Client: The target is bacterial tRNA (cytidine(34)-2'-O)-methyltransferase: MFNIILFQPEIPPNTGNIIRLCANTGSQLHLIRPLGFDLDDKHLRRAGLDYHEYASVRVYDTLVECLDTLPKQSVRRESPNTDHRTEHLPHSKLPPTAEEPNASLAELADTCRVFAFTTKASHPYHEVQFQRGDAFLFGPESRGLPPEVLAAFVPERRLRLPMLPDNRSLNLSNTVAVTVFEAWRQCGFDGAGLGN

The starting binder is: MKTDKELEKELKKALKAFKEAVKKDDDEEESSAMSRLFDAIQDAMDQSPEIYELVRILFRRRAENGGDDDDFDDFLIKIAREILKILR

Co-folded model of the target and the binder:
Amino acid sequence: MFNIILFQPEIPPNTGNIIRLCANTGSQLHLIRPLGFDLDDKHLRRAGLDYHEYASVRVYDTLVECLDTLPKQSVRRESPNTDHRTEHLPHSKLPPTAEEPNASLAELADTCRVFAFTTKASHPYHEVQFQRGDAFLFGPESRGLPPEVLAAFVPERRLRLPMLPDNRSLNLSNTVAVTVFEAWRQCGFDGAGLGN
Amino acid sequence: MKTDKELEKELKKALKAFKEAVKKDDDEEESSAMSRLFDAIQDAMDQSPEIYELVRILFRRRAENGGDDDDFDDFLIKIAREILKILR
């Protein structure tokens, strides 16, 4: 089971398909306001959702509130080693914190296993080892995740799907589906009913 | 890469099909036509920073209004029409 987080989703049929996907894969869906639609929109209901699939969706006023509900890891700080003799490798893994508008977001993004998906990322999603309970964050369809949200994630937590060059971006529900099934495959499809 | 003229032609075709599907009130036909309309809108956004910014603003304003006055079908038609004004 994974956590799927949609940041300010805008297109009702995409969210409807993702609610169904979460039900099919045992994943938890989290929606971050503002939403571009009412939850009773006809296009949302066209996914054929039953009451249990619909009632399982969680909605939050902020991304911080959402991440606060997720399992936390111990904050890892790299010990200062004798690496002032490391040539000129940047210490980008834990840059000095400065006062920033989303300091609480950056701390939660560091202590939760949350991966932000953006076409601007350099890390292909399939090179990451995912775990049960991992969270996947996706932006609004028209604009993607805002820079201030992305800035809260270290580069290793910003992922993209590999695609042929010069192609249209995938539909959000397809992107989520591919991500969930790859993560579930890495977990050996734990809990899946593979018939016959 | 598509030209503005190719984008305009595709968007007009997708918009016409969507309007016809909405009038028929057929869930499958409307869903299919909506998907093609989104593809045409996305193609225009990918080619034009001006169109990208317009669509972003329109979606943001809809979310900020809370209870929007028009349904999502009418909103998509509005977006398509605004894009066509730019492409002409």
């Amino acid at each position: 089971m994974f956590n799927i987080i949609l940041f300010q989703p805008e297109i009702p049929p995409n969210t409807g398909n993702i609610i169904r996907l979460c039900a099919n894969t045992g994943s938890q869906l989290h929606l971050i306001r503002p939403l571009g639609f009412d939850l009773d929109d006809k296009h949302l209901r066209r996914a054929g959702l039953d009451y249990h699939e619909y009632a399982s969706v969680r909605v939050y006023d902020t991304l911080v509130e959402c991440l606060d509900t997720l399992p936390k890891q111990s904050v890892r700080r790299e010990s200062p080693n004798t690496d002032h003799r490391t040539e000129h490798l940047p210490h980008s893994k834990l840059p000095p914190t400065a006062e920033e508008p989303n300091a609480s977001l950056a701390e939660l993004a560091d202590t939760c296993r949350v991966f932000a998906f953006t076409t601007k990322a350099s890390h292909p999603y399939h090179e990451v080892q995912f775990q049960r309970g991992d969270a996947f964050l996706f932006g609004p369809e028209s604009r993607g995740l805002p820079p201030e949200v992305l800035a809260a994630f270290v580069p290793e937590r910003r992922l993209r799907l590999p695609m042929l060059p010069d192609n249209r971006s995938l539909n959000l529900s397809n992107t989520v589906a591919v991500t969930v099934f790859e993560a579930w495959r890495q977990c050996g499809f734990d809990g899946a009913g593979l018939g016959n | 890469m598509k030209t503005d003229k190719e984008l305009e032609k595709e968007l007009k075709k997708a918009l016409k099909a969507f309007k016809e599907a909405v009038k028929k009130d057929d869930d499958e036909e409307e869903s299919s036509a909506m998907s093609r309309l989104f593809d045409a809108i996305q193609d225009a956004m990918d080619q034009s920073p001006e169109i990208y910014e317009l669509v972003r603003i329109l979606f943001r304003r809809r979310a900020e209004n809370g209870g929007d006055d028009d349904d999502f079908d009418d909103f998509l038609i509005k977006i398509a029409r605004e894009i066509l004004k730019i492409l002409r």

Consultant: All structures and binding outcomes here are computed predictions, with no assay behind them.

Client: What does the first step, G to L at position 67 of the binder, do?

Consultant: It is predicted to boost binding. The binder's loop residue G67 has no steady contact, whereas L67 rests against the target's G36, F37 and D38. Leucine probably helps by supplying a nonpolar side chain to cover that loop. The substitution joins the parent sequence, the best design so far.

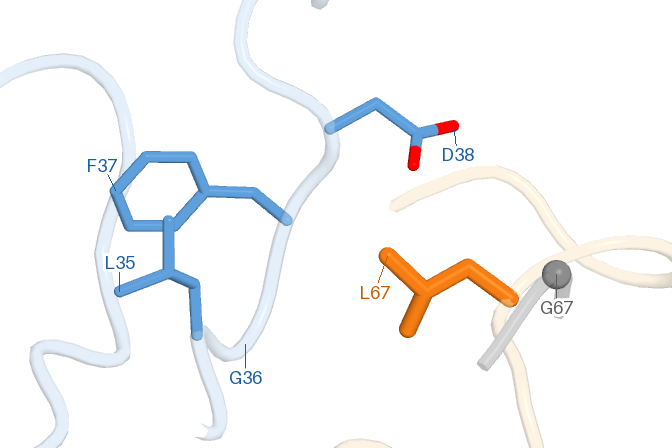
G to L at position 67 beside target L35, G36, F37 and D38, with the old side chain gray, the new one orange and target residues blue. These views use one predicted model apiece and draw its polar contacts as dashes; some don't hold up in repeat predictions, and the text doesn't count them.

Client: And K to A at position 13?

Consultant: Predicted binding is essentially unchanged. Neither side chain at this site in the binder's first helix engages the target steadily, so the parent sequence keeps lysine.

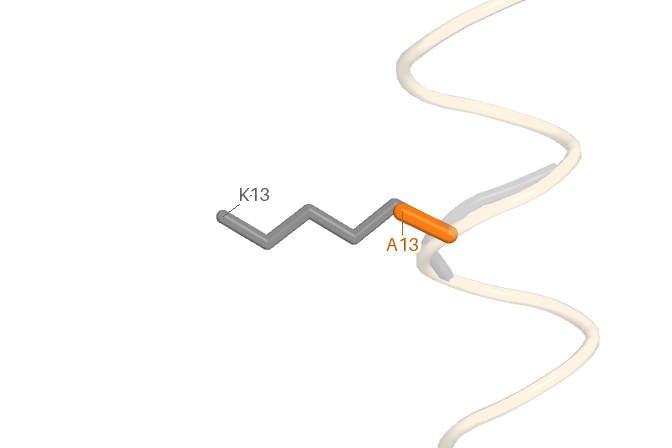
K to A at position 13, with the old binder overlaid on the new pose and no target residue near enough to draw.

Client: What about F to Y at position 72?

Consultant: The prediction hardly moves. In the binder's fourth helix, F72 lies against target I11 and P12. Tyrosine keeps P12, trades I11 for F37 and H43, and hydrogen bonds to the backbone of target E10. The gains and losses may cancel, and F72 stays.

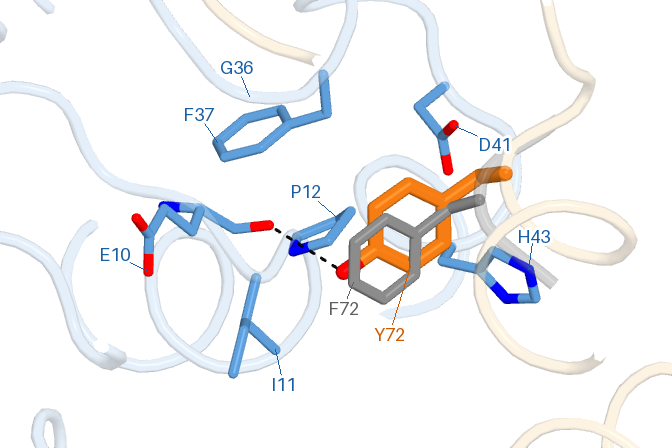
F to Y at position 72 among target E10, I11, P12, G36, F37, D41 and H43.

Client: Suppose one step combines E to L at position 30 and F to N at position 59?

Consultant: The pair is predicted to diminish binding sharply, leaving no reliable pose. In the parent sequence, E30 in the second helix forms salt bridges with target K42 and R46 and touches H43, while F59 in the third lies against target E10, I11 and S142. Losing either the charge or the ring could be responsible, and this step cannot separate them. Both substitutions are dropped.

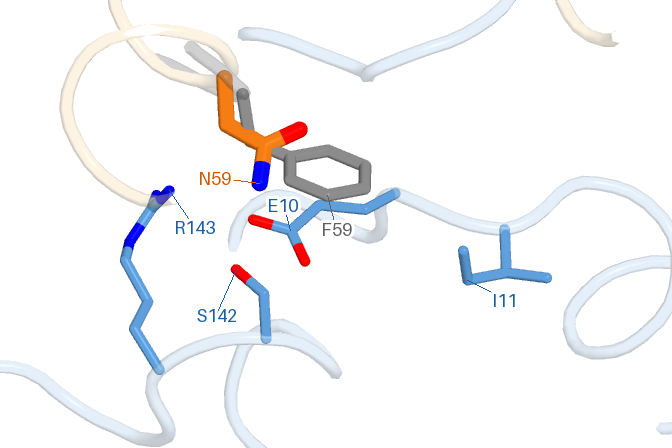
F to N at position 59, overlaid on the earlier pose, with target E10, I11, S142 and R143.

Client: How does E to D at position 64 fare?

Consultant: It leaves predicted binding about level. E64, in the binder's third helix, has no lasting contact, and the shorter aspartate only grazes target P34. The parent sequence stands.

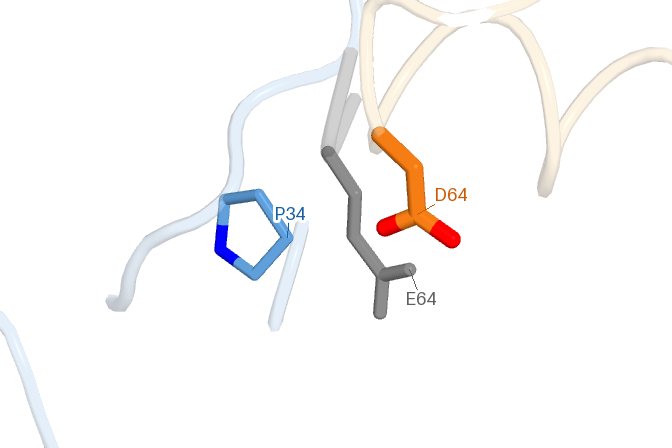
E to D at position 64 near target P34.

Client: And F to Y at position 59, alone?

Consultant: That is predicted to diminish binding greatly, and no dependable pose emerges. Tyrosine adds just a hydroxyl to the ring that meets target E10, I11 and S142. The site may lack room for it, or a partner to offset burying a polar group. Asparagine is polar too, though its own effect remains unknown. F59 is retained.

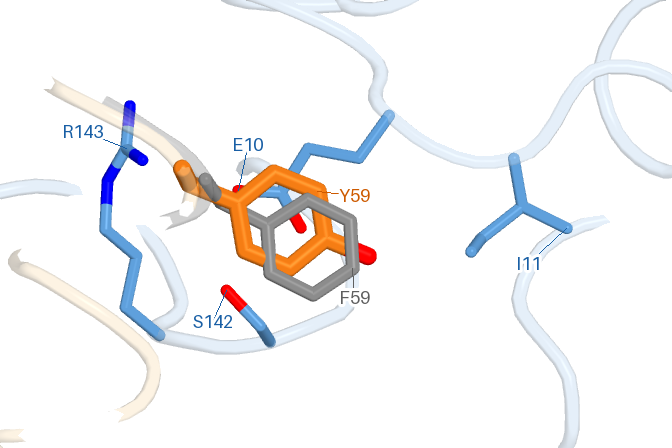
Target E10, I11, S142 and R143 around F to Y at position 59, overlaid on the earlier pose.

Client: What happens with Y to W at position 52?

Consultant: Modelled binding stays much the same. Y52, in the binder's third helix, leans on target R143 and hydrogen bonds to its backbone, while tryptophan merely brushes target S142. The binder's M45 also leaves S142, but its K2 no longer sits near the like-charged target R168, which may compensate. Y52 remains.

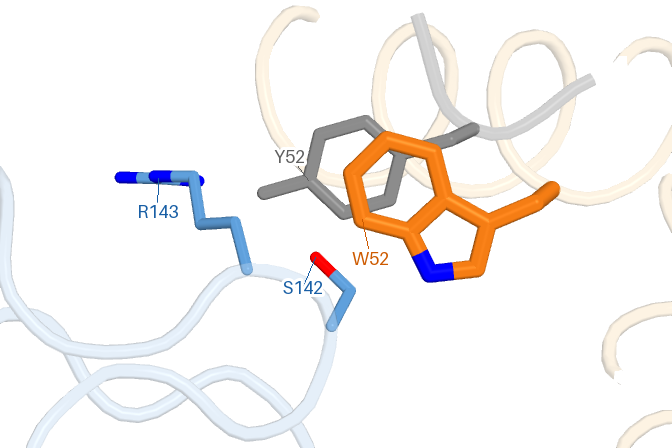
Y to W at position 52 beside target S142 and R143.

Client: And E to A at position 29?

Consultant: No real change is predicted. Neither residue at this second-helix site holds on to the target. The binder's M45 and Y52 lose their packing against target S142 and R143 respectively, apparently at little cost. The substitution is not kept.

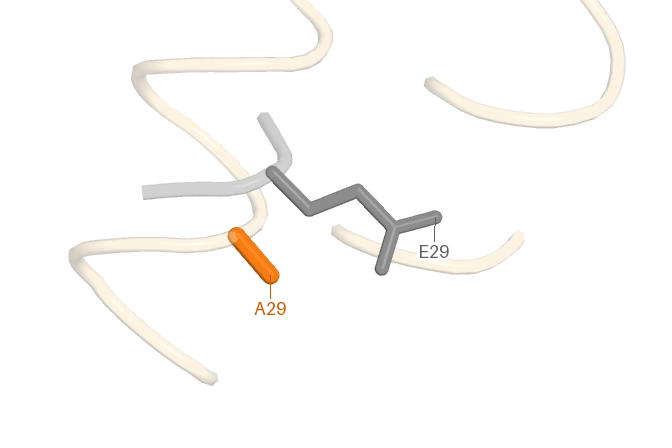
E to A at position 29, with no target residue within drawing range.

Client: What comes of F to S at position 38?

Consultant: The substitution is predicted to diminish binding severely, with no trustworthy placement of the binder. F38 reaches from the binder's second helix to target I11 and E141. Small, polar serine presumably leaves that surface uncovered, so the parent sequence keeps its ring.

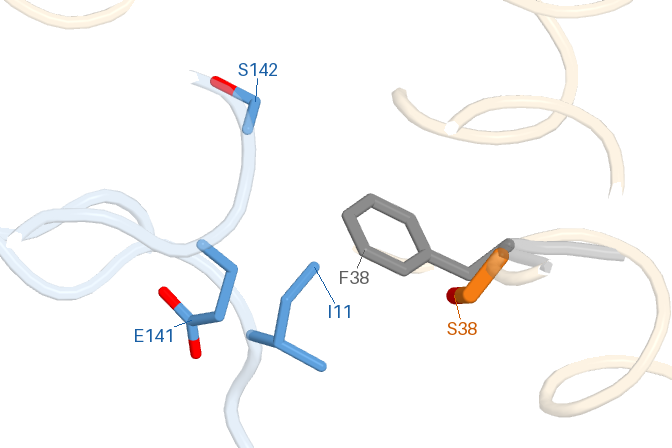
F to S at position 38, overlaid on the earlier pose, with target I11, E141 and S142.

Client: How about E to V at position 64?

Consultant: Predicted binding holds steady. Valine, like glutamate, finds no stable contact. Together with the aspartate result, this suggests that the position contributes little, and E64 stays.

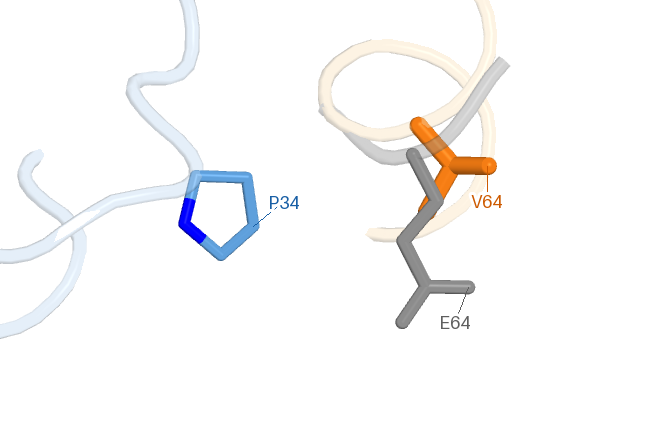
Target P34 and the substitution of E to V at position 64.

Client: And D to L at position 39?

Consultant: This step is predicted to diminish binding. D39, in the binder's second helix, sits against target R168, and leucine loses that contact. A negative side chain plausibly suits the positive arginine better than a hydrocarbon does. D39 is kept.

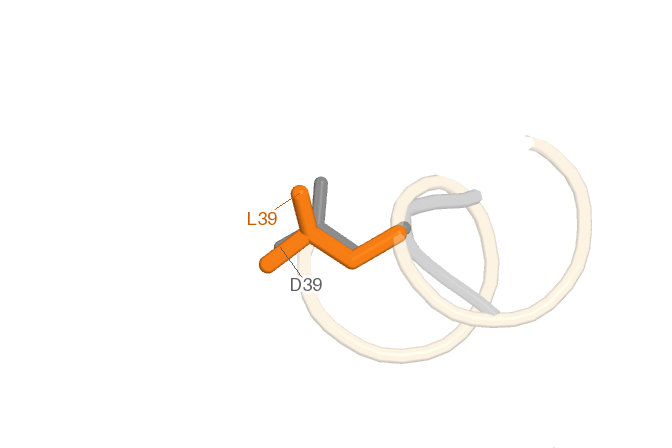
D to L at position 39, with the old binder overlaid on the new pose and no target residue close enough to show.

Client: What about V to L at position 22 together with F to W at position 38?

Consultant: Together they are predicted to boost binding substantially. In the binder's first helix, L22 just reaches target R46, where valine had no steady contact. W38 retains phenylalanine's contacts with target I11 and E141 and adds S142.

Elsewhere, the binder's E30 and S31 settle against target R46, and its M34 against target P12. Salt bridges from binder D27 to target R46 and binder E30 to target K42 disappear, as does binder Y52's packing on target R143. Broader packing may outweigh those losses, but neither substitution can be credited alone. Both enter the parent sequence.

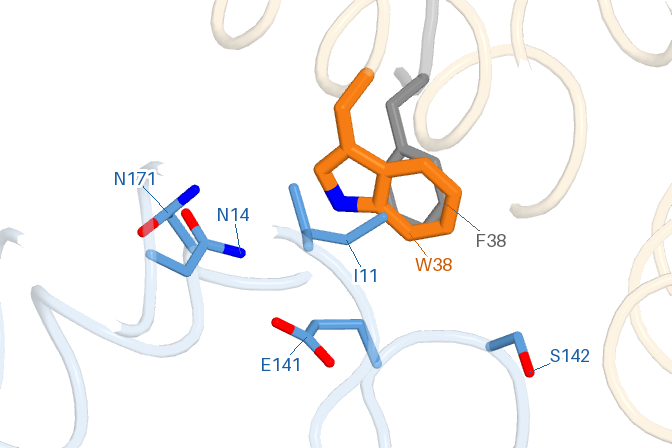
F to W at position 38 among target I11, N14, E141, S142 and N171.

Client: What does D to Y at position 71 do?

Consultant: It is predicted to diminish binding. The binder's loop residue D71 forms a salt bridge with target K42, while uncharged tyrosine makes no steady contact. Binder E30 takes up a bridge to K42, but target R46 loses its packing with binder E30 and S31 and its bridge to binder D73. Removing the charge seems to unsettle this network, so D71 stays.

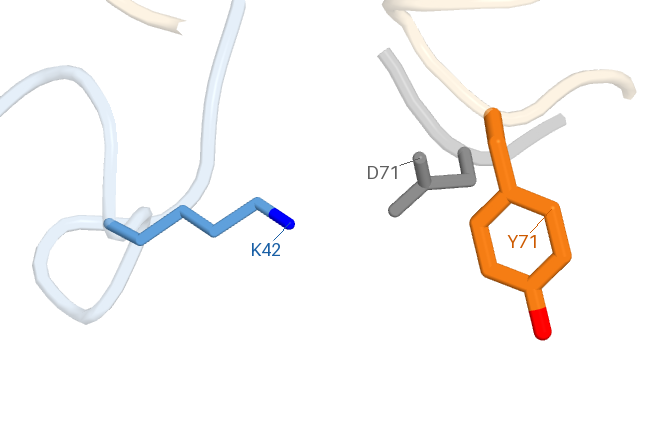
D to Y at position 71 beside target K42.

Client: And M to N at position 34?

Consultant: Here the step is predicted to diminish binding drastically, and the pose becomes uncertain. M34, in the binder's second helix, covers target P12 and P13. Those nonpolar rings probably suit flexible, greasy methionine far better than a short amide. The substitution is discarded.

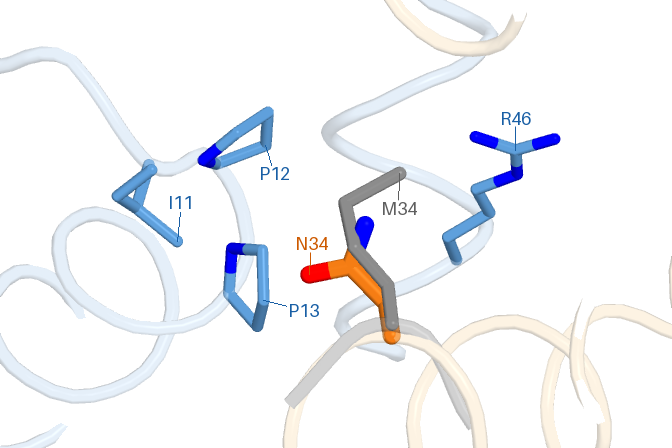
M to N at position 34, overlaid on the earlier pose, with target I11, P12, P13 and R46.

Client: How does M to F at position 45 turn out?

Consultant: It is predicted to diminish binding. Both side chains meet target S142 from the binder's second helix. Binder Q42 gains a hydrogen bond to the backbone of target L170 and binder Y52 regains target R143, while binder M34 loses target P12. These mixed shifts do not clearly explain the decline. M45 is retained.

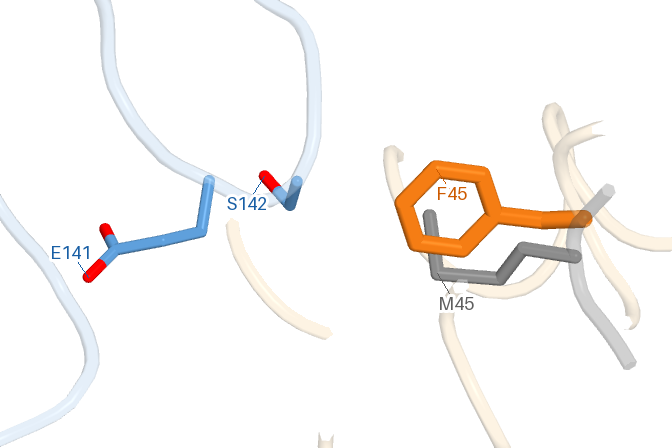
M to F at position 45 next to target E141 and S142.

Client: And S to F at position 31?

Consultant: That substitution is predicted to boost binding. S31, in the binder's second helix, touches only target R46, whereas phenylalanine spans P13, N17, R46 and A47. The ring likely covers surface that serine cannot reach, and it is carried forward.

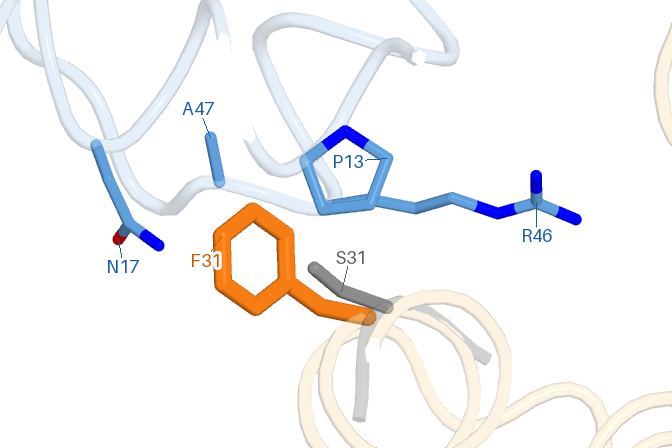
S to F at position 31 among target P13, N17, R46 and A47.

Client: Which design is best overall?

Consultant: The one carrying L22, F31, W38 and L67, which has a confidently modelled interface and is predicted to bind far better than the start: MKTDKELEKELKKALKAFKEALKKDDDEEEFSAMSRLWDAIQDAMDQSPEIYELVRILFRRRAENGLDDDDFDDFLIKIAREILKILR

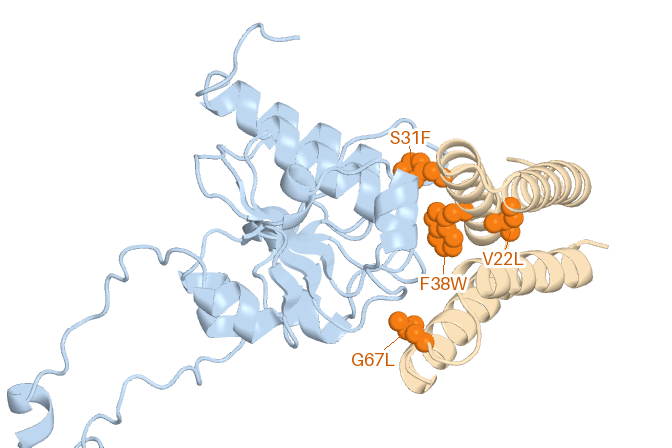
The final complex, with the target pale blue, the binder pale orange and side chains that differ from the start as orange spheres.

Client: So what does this target want from a binder?

Consultant: The predictions favor large nonpolar side chains over and around the target's I11, P12 and P13. On the binder, that means F31, M34, F59, an aromatic ring at 38 (tryptophan, tested only alongside L22), and phenylalanine or tyrosine at 72. L67 extends the coverage to target G36 and F37.

Around that core, they favor acidic binder residues facing the target's positive ones: D71 and D73 at K42, E30 and D73 at R46, and D43 at R168, though of these only D71 is tested alone. They also favor keeping binder D39, which finally hydrogen bonds to target N171.

They argue against small polar residues at binder positions 34 and 38, tyrosine at 59 or 71, leucine at 39 and phenylalanine at 45. The substitutions tried at 13, 29, 52 and 64 make little predicted difference.